Q: What chemical problem does this site pose for a binder?

A: The target, a Bacillota phosphoribosyl-ATP pyrophosphatase, presents helices that mix acidic, basic and hydrophobic side chains beside a polar loop. A binder has to cover the greasy parts without burying a charge that has no partner. The structures and binding outcomes discussed here all come from computation, and none is a measurement.

Q: The binder is an antibody Fv, and these are the sequences.

Target: MEDVLTELYEVVTQRHENPQEGSYTCYLFDQGLDKILKKVGEESAETIIAAKNGIKEDTVGEISDLLFHLVVMMKNEGITPDDVKAELSKRHQKSGNLKKFHQVDKNT

Starting design: VH: EVQLQQSGTVLARPGASVKMSCEASGYTGKLFAIHWVKQRPGQGLEWIGAIYPEEGFPSYIQKFKGKAKLTAVTSTTSVYMELSSLTNEDSAVYYCTLSYPFDEFGYWGQGTLVTVSA VL: EIVLTQSPVTLSVTPGDSVSLSCRASRDVSTSLHWFQQTSHESPRLLIKYASTLESGIPSRFSGSGSGTDFTLSINSVETEDFGMYFCQQNFYYPLTFGGGTKLEIK

Here is the predicted structure of the unmutated complex.
């Protein structure tokens, strides 16, 4: 998972920088932000439906489709995998620190 | 399990058109993309193009623009390829293959043989 | 358009031999190079994706390596069902392109 997100972003970046006829990714960039966002919304809904149906393989497929379109959105908006990883790491670290600070708040 | 079933062998005359089908079964989601690949006898594989049924657009390599026409019916799991103005160079087996957004060709149809002769 | 050059064109071996098939890309395709097998007038079958990842259901005697422009498919101890055509394919650039193939045949 860690390297897959970065690898996918590299392929998507190549598509963004080198417009190529026939590529679905290039088609998305050509259509623009509104189209990309529509796909993210659609794949999110399909993920919810697949999860409620309870078939693991279908749900994995829809999650994968959603992640792909999120990466396309990220590239279109100048957001890197490192940006997302940094934010998630910051939240994880902050949560642990908050528990420590609450114990220190009280005064003698 | 996902299976792609293609229509049967076609015998055609030069100048005619042929329309072939590719139908997915065992797939409960929407088809993402169906690609078409040409293989002439004793030769390698050549990518023709793709159709994205939900998006409603086809895409072609330049060589096949005007030669091939890809269509899909949005309410079915079937896609079609029509070849026009047939010549001997169009005699080949034509495969459909299902791809996911990463353009991986994990599932292939059995192929449709097209033979063009006078 | 990316040209994939496969070598050798034909490889004659005895069952039990270990072999390597080469695919050279005309430009850097990163690891976006995939290998297919085609036997006895059947449709192609995906063996290796992204240079080195074995597709589900493919025997472990198949392996792949390489990145950039030079790629190798290895078959450890060839079995009789392995004879046929092998194609490399790239999807880093459009149009998607295939190599000319290597025929693996019995000696």
């Amino acid at each position: 998972m860690e390297d897959v997100l970065t690898e996918l972003y590299e392929v998507v970046t190549q598509r963004h920088e080198n417009p190529q006829e026939g590529s679905y990714t290039c088609y998305l960039f050509d259509q623009g932000l509104d189209k990309i966002l529509k796909k993210v919304g659609e794949e999110s809904a399909e993920t919810i439906i697949a999860a409620k149906n309870g078939i693991k393989e279908d749900t994995v497929g829809e999650i994968s489709d959603l992640l792909f379109h999120l990466v396309v959105m990220m590239k279109n908006e100048g957001i890197t995998p490192d940006d997302v990883k940094a934010e998630l790491s910051k939240r994880h670290q902050k949560s642990g620190n908050l528990k420590k600070f609450h114990q220190v708040d009280k005064n003698t | 399990e996902v299976q792609l079933q293609q229509s049967g062998t076609v015998l055609a005359r030069p100048g005619a058109s042929v329309k072939m089908s590719c139908e997915a079964s065992g797939y409960t989601g929407k088809l993402f993309a169906i690609h078409w690949v040409k293989q002439r006898p004793g030769q390698g594989l050549e990518w023709i193009g793709a159709i994205y049924p939900e998006e409603g657009f086809p895409s072609y390599i330049q060589k096949f623009k005007g030669k091939a026409k890809l269509t899909a019916v949005t309410s079915t799991t079937s896609v079609y390829m029509e070849l026009s103005s047939l010549t001997n160079e169009d005699s080949a087996v034509y495969y459909c293959t299902l791809s996911y957004p990463f353009d991986e060709f994990g599932y292939w149809g059995q192929g449709t043989l097209v033979t063009v002769s006078a | 358009e990316i040209v994939l050059t496969q070598s050798p064109v034909t490889l004659s071996v005895t069952p039990g031999d270990s072999v390597s098939l080469s695919c050279r890309a005309s430009r850097d395709v990163s690891t976006s190079l995939h290998w297919f097998q085609q036997t006895s007038h059947e449709s192609p079958r995906l063996l290796i994706k992204y240079a080195s990842t074995l597709e589900s259901g493919i025997p472990s005697r198949f392996s792949g390596s390489g990145s950039g422009t030079d790629f190798t498919l290895s078959i450890n101890s060839v079995e009789t069902e392995d004879f046929g055509m092998y194609f490399c394919q790239q999807n880093f650039y459009y149009p998607l392109t295939f190599g000319g193939g290597t025929k693996l045949e019995i000696k």

How do we refer to residues?

A: H: and L: mark the heavy and light chains, each numbered sequentially, and residues without a prefix belong to the target. The reference is the best design so far, and each variant is built on it.

Q: What happens to affinity when H:Y100F is introduced into CDR-H3?

A: Predicted affinity holds steady, so the starting design remains the reference. Neither ring keeps a steady contact with the target, which suggests that the hydroxyl matters little here. The pose does shift, with H:Leu31 taking over from H:Phe32 against Tyr24.

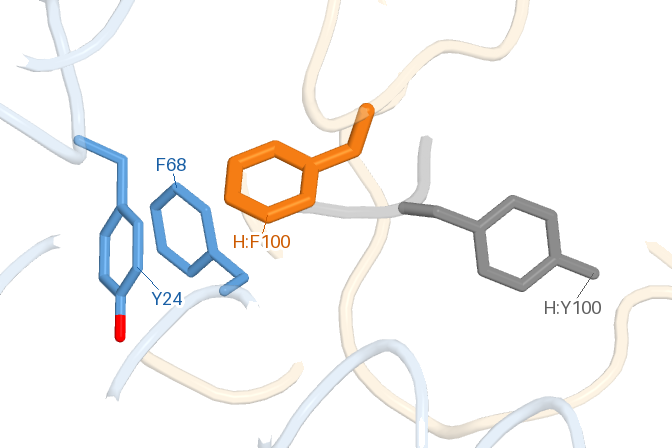
H:Y100F near Tyr24 and Phe68, with the old side chain gray, the new one orange and target residues blue, as in all the close-ups. Only one of the repeated predictions is pictured each time, with dashes for its possible hydrogen bonds; the description keeps to bonds found in a majority of the models.

Q: Is binding lower or higher after L:Y93W, in CDR-L3?

A: Higher, by prediction, and this becomes the reference. The tyrosine lies against Gln14, whereas the tryptophan rests on Asn18 and Gln20 in the target's loop. The broader indole probably offers these flat amide groups more surface. Elsewhere, H:Phe102 adds a contact with Val11.

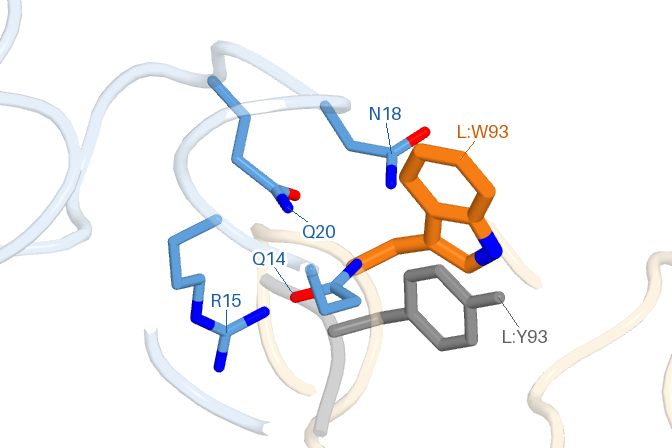
L:Y93W with Gln14, Arg15, Asn18 and Gln20.

Q: Does L:W93N lose or gain affinity relative to the reference?

A: It loses predicted affinity. Asparagine only grazes Pro19 and Gln20, the pose moves, and the backbone of L:Phe92 loses its hydrogen bond to Arg15. Polar as this loop is, a large ring seems to suit it better than a small amide. L:Trp93 stays.

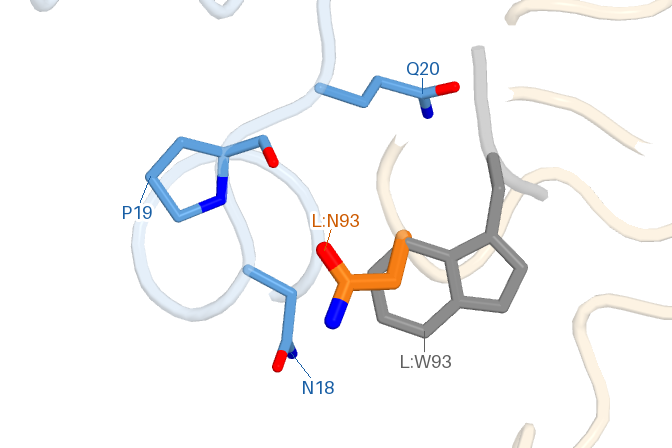
L:W93N with Asn18, Pro19 and Gln20.

Q: What happens with H:E55R, H:S59D and H:P101R together?

A: Predicted affinity falls steeply, and no reliable pose emerges. In the reference, H:Glu55 of CDR-H2 pairs with Lys39 and lies against Tyr24, H:Ser59 sits on Gly22, and H:Pro101 meets Phe68. Reversing a charge beside a lysine could be costly, as could putting charges into close packing, but these effects cannot be separated.

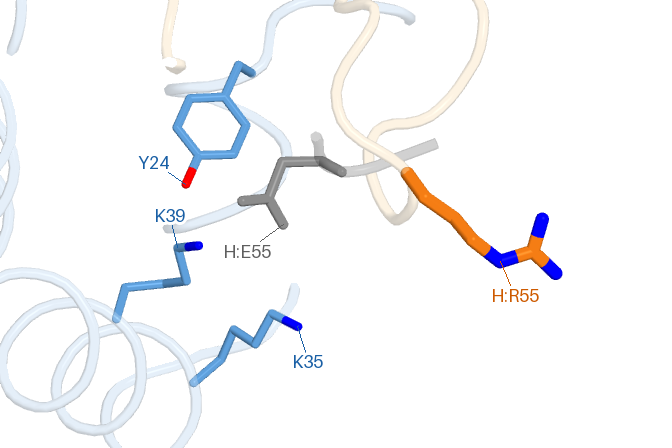
H:E55R with Tyr24, Lys35 and Lys39.

Q: Is binding lower or higher after H:K30R, H:Y100F and L:F92Y?

A: Higher in the model, and all three carry forward. In CDR-H1, H:Lys30 forms salt bridges with Glu46 and Glu62. Arginine keeps both and adds Glu43, plausibly because its guanidinium can face several carboxylates at once. H:Phe100 now nestles against Tyr24 and Phe68, while L:Tyr92 adds a backbone hydrogen bond to Gln14. No single mutation can claim the gain, and H:Y100F alone was neutral in the starting design.

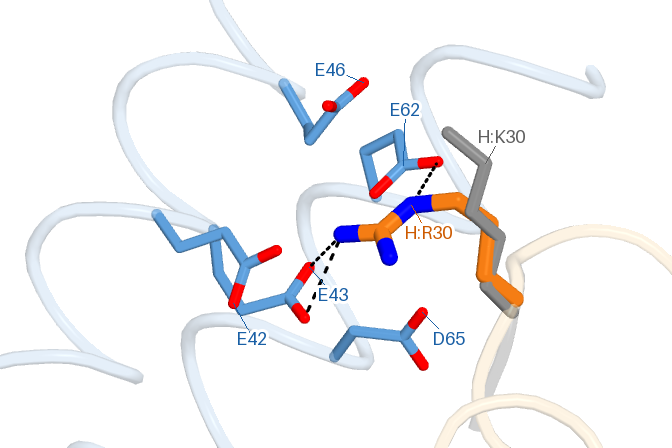
H:K30R with Glu42, Glu43, Glu46, Glu62 and Asp65.

Q: Do H:T28S, H:P101V and L:Y92F together lose or gain affinity?

A: Neither, as predicted, so the reference stands. Serine has little of the threonine's contact with Glu57. Valine keeps the proline's contact with Phe68 but not with Leu8, and H:Phe100 loses its aromatic partners. L:Phe92 retains the hydrogen bonds to Gln14 and Arg15 and adds one to Gln20. These come from its backbone, so they need no hydroxyl.

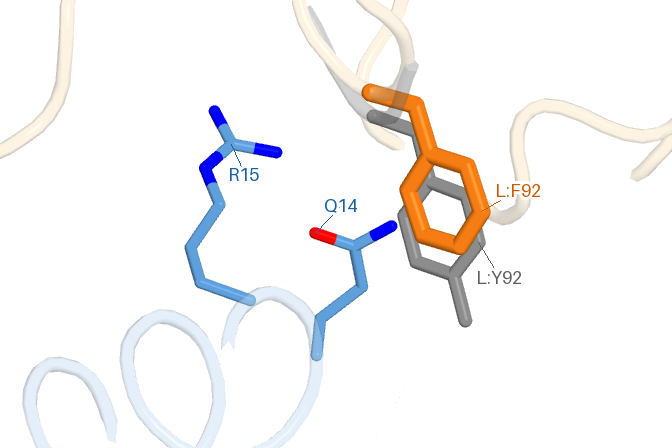
L:Y92F with Gln14 and Arg15.

Q: What happens when H:R30K, H:S59K and L:Y92F are introduced?

A: Computed affinity falls. H:Lys30 bridges only to Glu46, giving up Glu43 and Glu62. H:Lys59 still sits on Gly22, and L:Phe92 behaves as in the previous variant. The thinner salt-bridge network is a likely cause, although the long, charged side chain at H:59 may contribute.

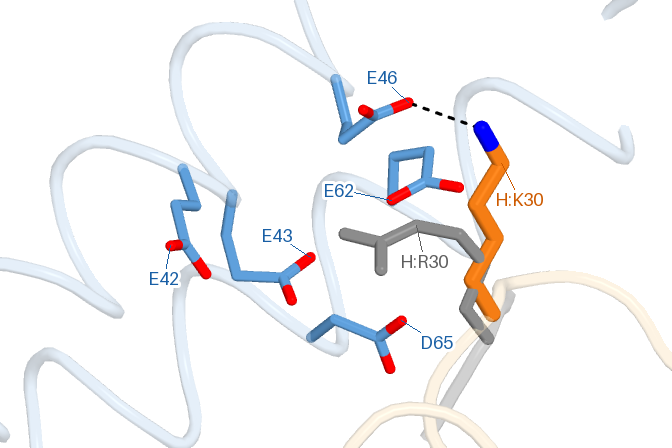
H:R30K with Glu42, Glu43, Glu46, Glu62 and Asp65.

Q: Is binding lower or higher after L:N91T, in CDR-L3?

A: Predicted binding is essentially the same, and L:Asn91 is kept. Both residues hydrogen-bond to Arg15 through their backbone, which probably explains why the side chain can change.

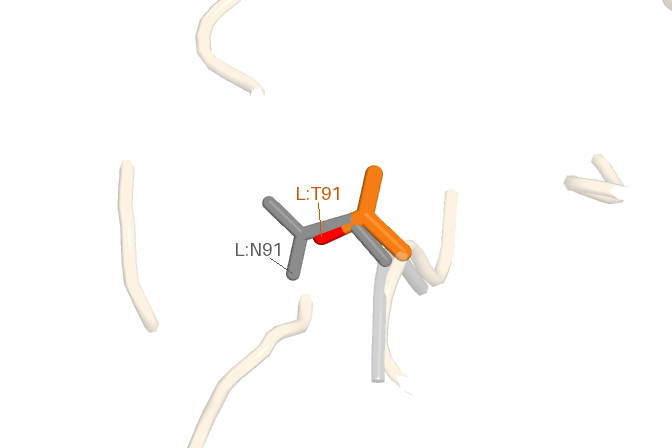
L:N91T, with no target residue close enough to be drawn.

Q: Does L:Y94E, in the same loop, lose or gain affinity?

A: It loses a great deal in the prediction, which yields no dependable pose. L:Tyr94 covers Gln20, Gly22 and Ser23, and its backbone bonds to Gln20. Glutamate removes the ring and would bring a negative charge near Glu21, and both changes may hurt.

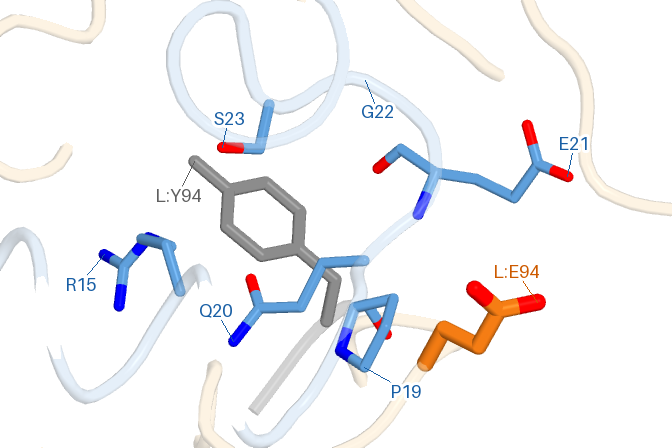
L:Y94E with Arg15, Pro19, Gln20, Glu21, Gly22 and Ser23.

Q: What happens with H:T28S in CDR-H1 and H:P58K in CDR-H2?

A: Predicted affinity rises, and the pair enters the reference. Their own contacts do not explain why. H:Ser28 merely brushes Glu57 and Gly61, where threonine rests on Glu57, and neither residue at H:58 touches the target steadily. Nearby, H:Leu31 reaches His69 and H:Ser59 regains a hydrogen bond to the Gly22 backbone, while H:Glu55 loses Lys35. The loops may simply settle differently.

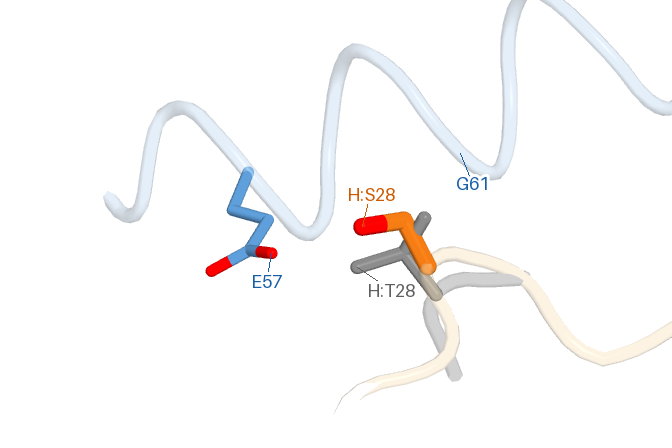
H:T28S with Glu57 and Gly61.

Q: Is binding lower or higher after H:S28R and L:Y94N?

A: Much lower, according to the model. H:Arg28 gains packing on Glu57 and a salt bridge to Asp58. L:Asn94 keeps the bond to Gln20 and adds one to the Glu21 backbone, but leaves Gly22 and Ser23, and H:Phe57 comes away from Ser23 and Tyr24. The new polar contacts apparently cannot make up for the lost packing, though neither mutation is isolated.

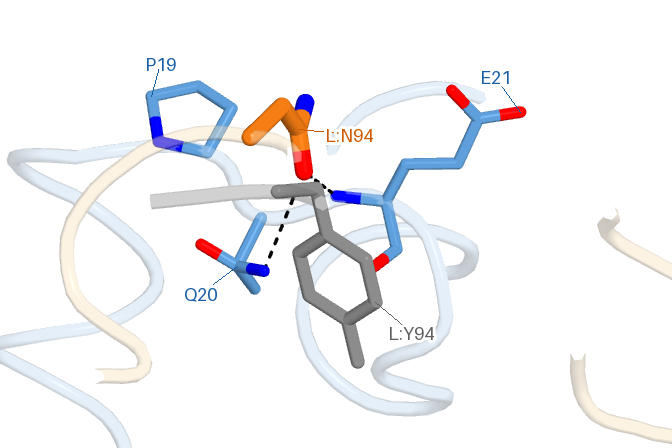
L:Y94N with Pro19, Gln20 and Glu21, the old binder laid onto the new pose.

Q: Does L:Y94S alone lose or gain affinity?

A: It is expected to lose affinity. Serine touches Gln20 and bonds to the Glu21 backbone, but does not cover Gly22 and Ser23 as tyrosine does. Farther off, H:Leu31 loses its packing on Asp65 and His69. A hydroxyl without the ring seems insufficient.

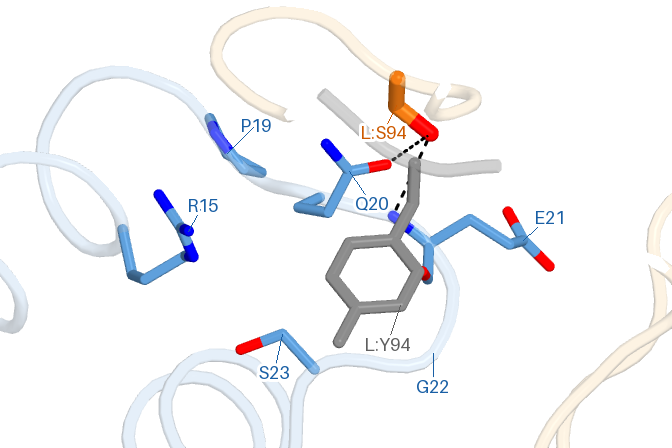
L:Y94S with Arg15, Pro19, Gln20, Glu21, Gly22 and Ser23.

Q: What happens when H:L31A, H:F102R and H:D103G are combined?

A: Predicted affinity drops sharply, with no trustworthy pose. In the reference, H:Leu31 fits among Tyr24, Asp65, Phe68 and His69, H:Phe102 covers Val4, Glu7, Leu8 and Val11, and H:Asp103 pairs with Arg15. The variant shrinks one hydrophobic anchor, replaces another with a charge and removes a salt bridge. Any of these could be responsible.

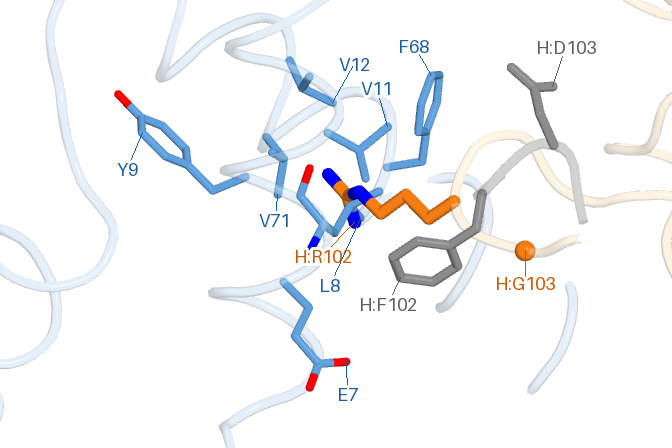
H:F102R and H:D103G with Glu7, Leu8, Tyr9, Val11, Val12, Phe68 and Val71, the variant laid onto the earlier design's pose.

Q: Is binding lower or higher after L:Y94G?

A: Lower, as modelled. Glycine scarcely reaches Gln20 and leaves Gly22 and Ser23. H:Trp47 and H:Tyr52 pick up contacts with Gly22, but H:Leu31 again loses packing on Asp65 and His69. Acidic, polar and minimal replacements all fall short, which suggests that the tyrosine ring helps seat the whole interface.

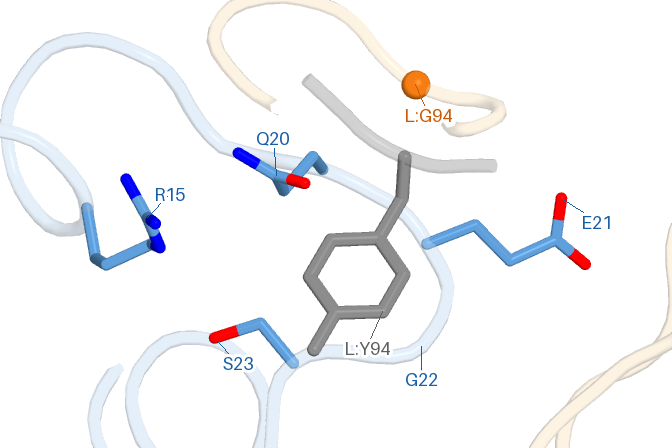
L:Y94G with Arg15, Gln20, Glu21, Gly22 and Ser23.

Q: Does the variant with H:G29H, H:S59T and H:P101G lose or gain affinity?

A: It loses computed affinity. In CDR-H1, histidine turns the glycine's faint contacts into packing on Gly61 and a hydrogen bond to Asp65. However, H:Thr59 lacks the serine's bond to Gly22, and H:Gly101 leaves Leu8 and hardly meets Phe68. H:Phe100 and H:Phe102 also shed contacts, so a looser CDR-H3 is one possible cause.

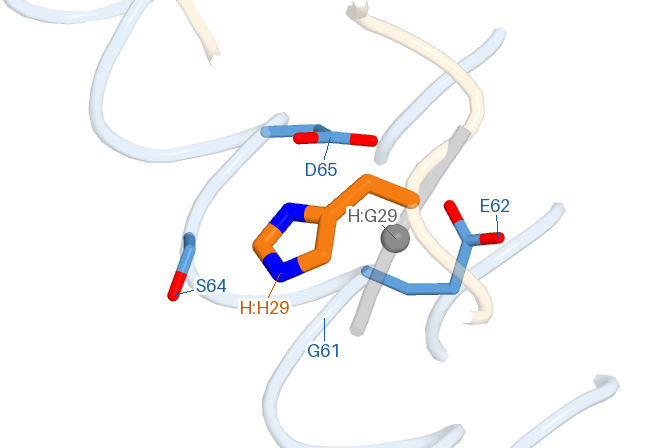
H:G29H with Gly61, Glu62, Ser64 and Asp65.

Q: What happens with H:G29A and H:L31M?

A: Predicted affinity holds steady, and neither is adopted. Alanine adds packing on Gly61. Methionine keeps the leucine's contacts with Tyr24, Asp65 and His69 but misses Phe68, while H:Glu55 recovers its salt bridge to Lys35. Small gains and losses may cancel.

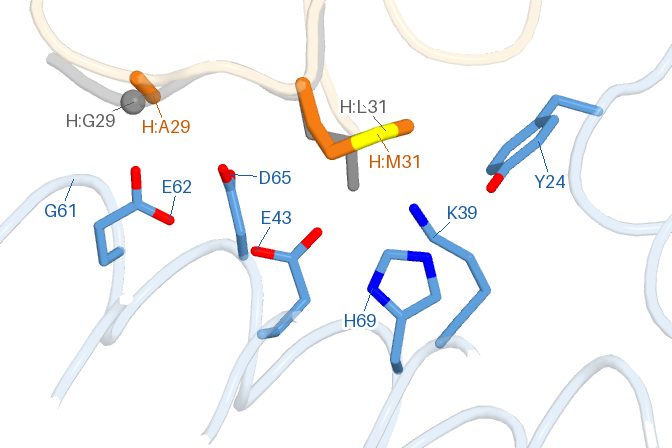
H:L31M and H:G29A with Tyr24, Lys39, Glu43, Gly61, Glu62, Asp65 and His69.

Q: Which design is best overall?

A: The one carrying H:T28S, H:K30R, H:P58K, H:Y100F, L:F92Y and L:Y93W. It is predicted to bind far better than the starting design, and its modelled interface is confident.

Final design: VH: EVQLQQSGTVLARPGASVKMSCEASGYSGRLFAIHWVKQRPGQGLEWIGAIYPEEGFKSYIQKFKGKAKLTAVTSTTSVYMELSSLTNEDSAVYYCTLSFPFDEFGYWGQGTLVTVSA VL: EIVLTQSPVTLSVTPGDSVSLSCRASRDVSTSLHWFQQTSHESPRLLIKYASTLESGIPSRFSGSGSGTDFTLSINSVETEDFGMYFCQQNYWYPLTFGGGTKLEIK

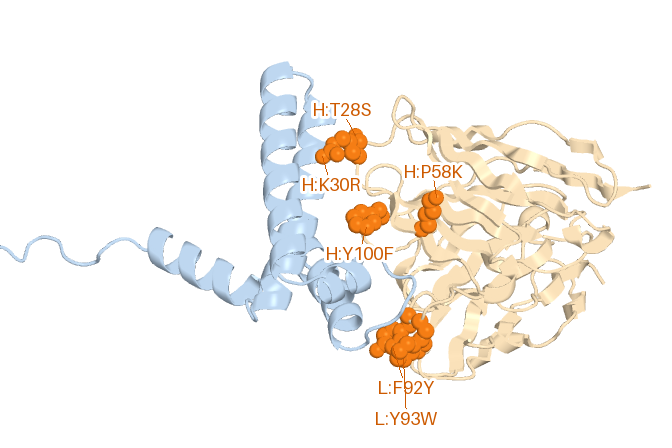
The whole final complex, with the target pale blue, the binder pale orange and the side chains that differ from the start as orange spheres.

Q: What does this target want from a binder?

A: The predictions most clearly favor large aromatic side chains against the loop from Asn18 to Ser23, namely tryptophan at L:93 and tyrosine at L:94. Beside them, L:91 and L:92 form their hydrogen bonds through the backbone and appear to tolerate similar residues.

Evidence for the heavy chain comes mostly from combined mutations. It favors hydrophobic residues at H:31 and H:100 to H:102, covering Tyr24, Phe68 and the Val4, Leu8 and Val11 patch. It also favors matched charges, with H:Arg30 among Glu43, Glu46 and Glu62, H:Glu55 at Lys39 and H:Asp103 at Arg15. A small H:Ser59 fits against Gly22.

The predictions argue against small or acidic replacements for the rings at L:93 and L:94 and, less directly, against charges in the hydrophobic patch or a reversed charge at Lys39. In these variants, extra hydrogen bonds and salt bridges do not appear to repay lost aromatic packing.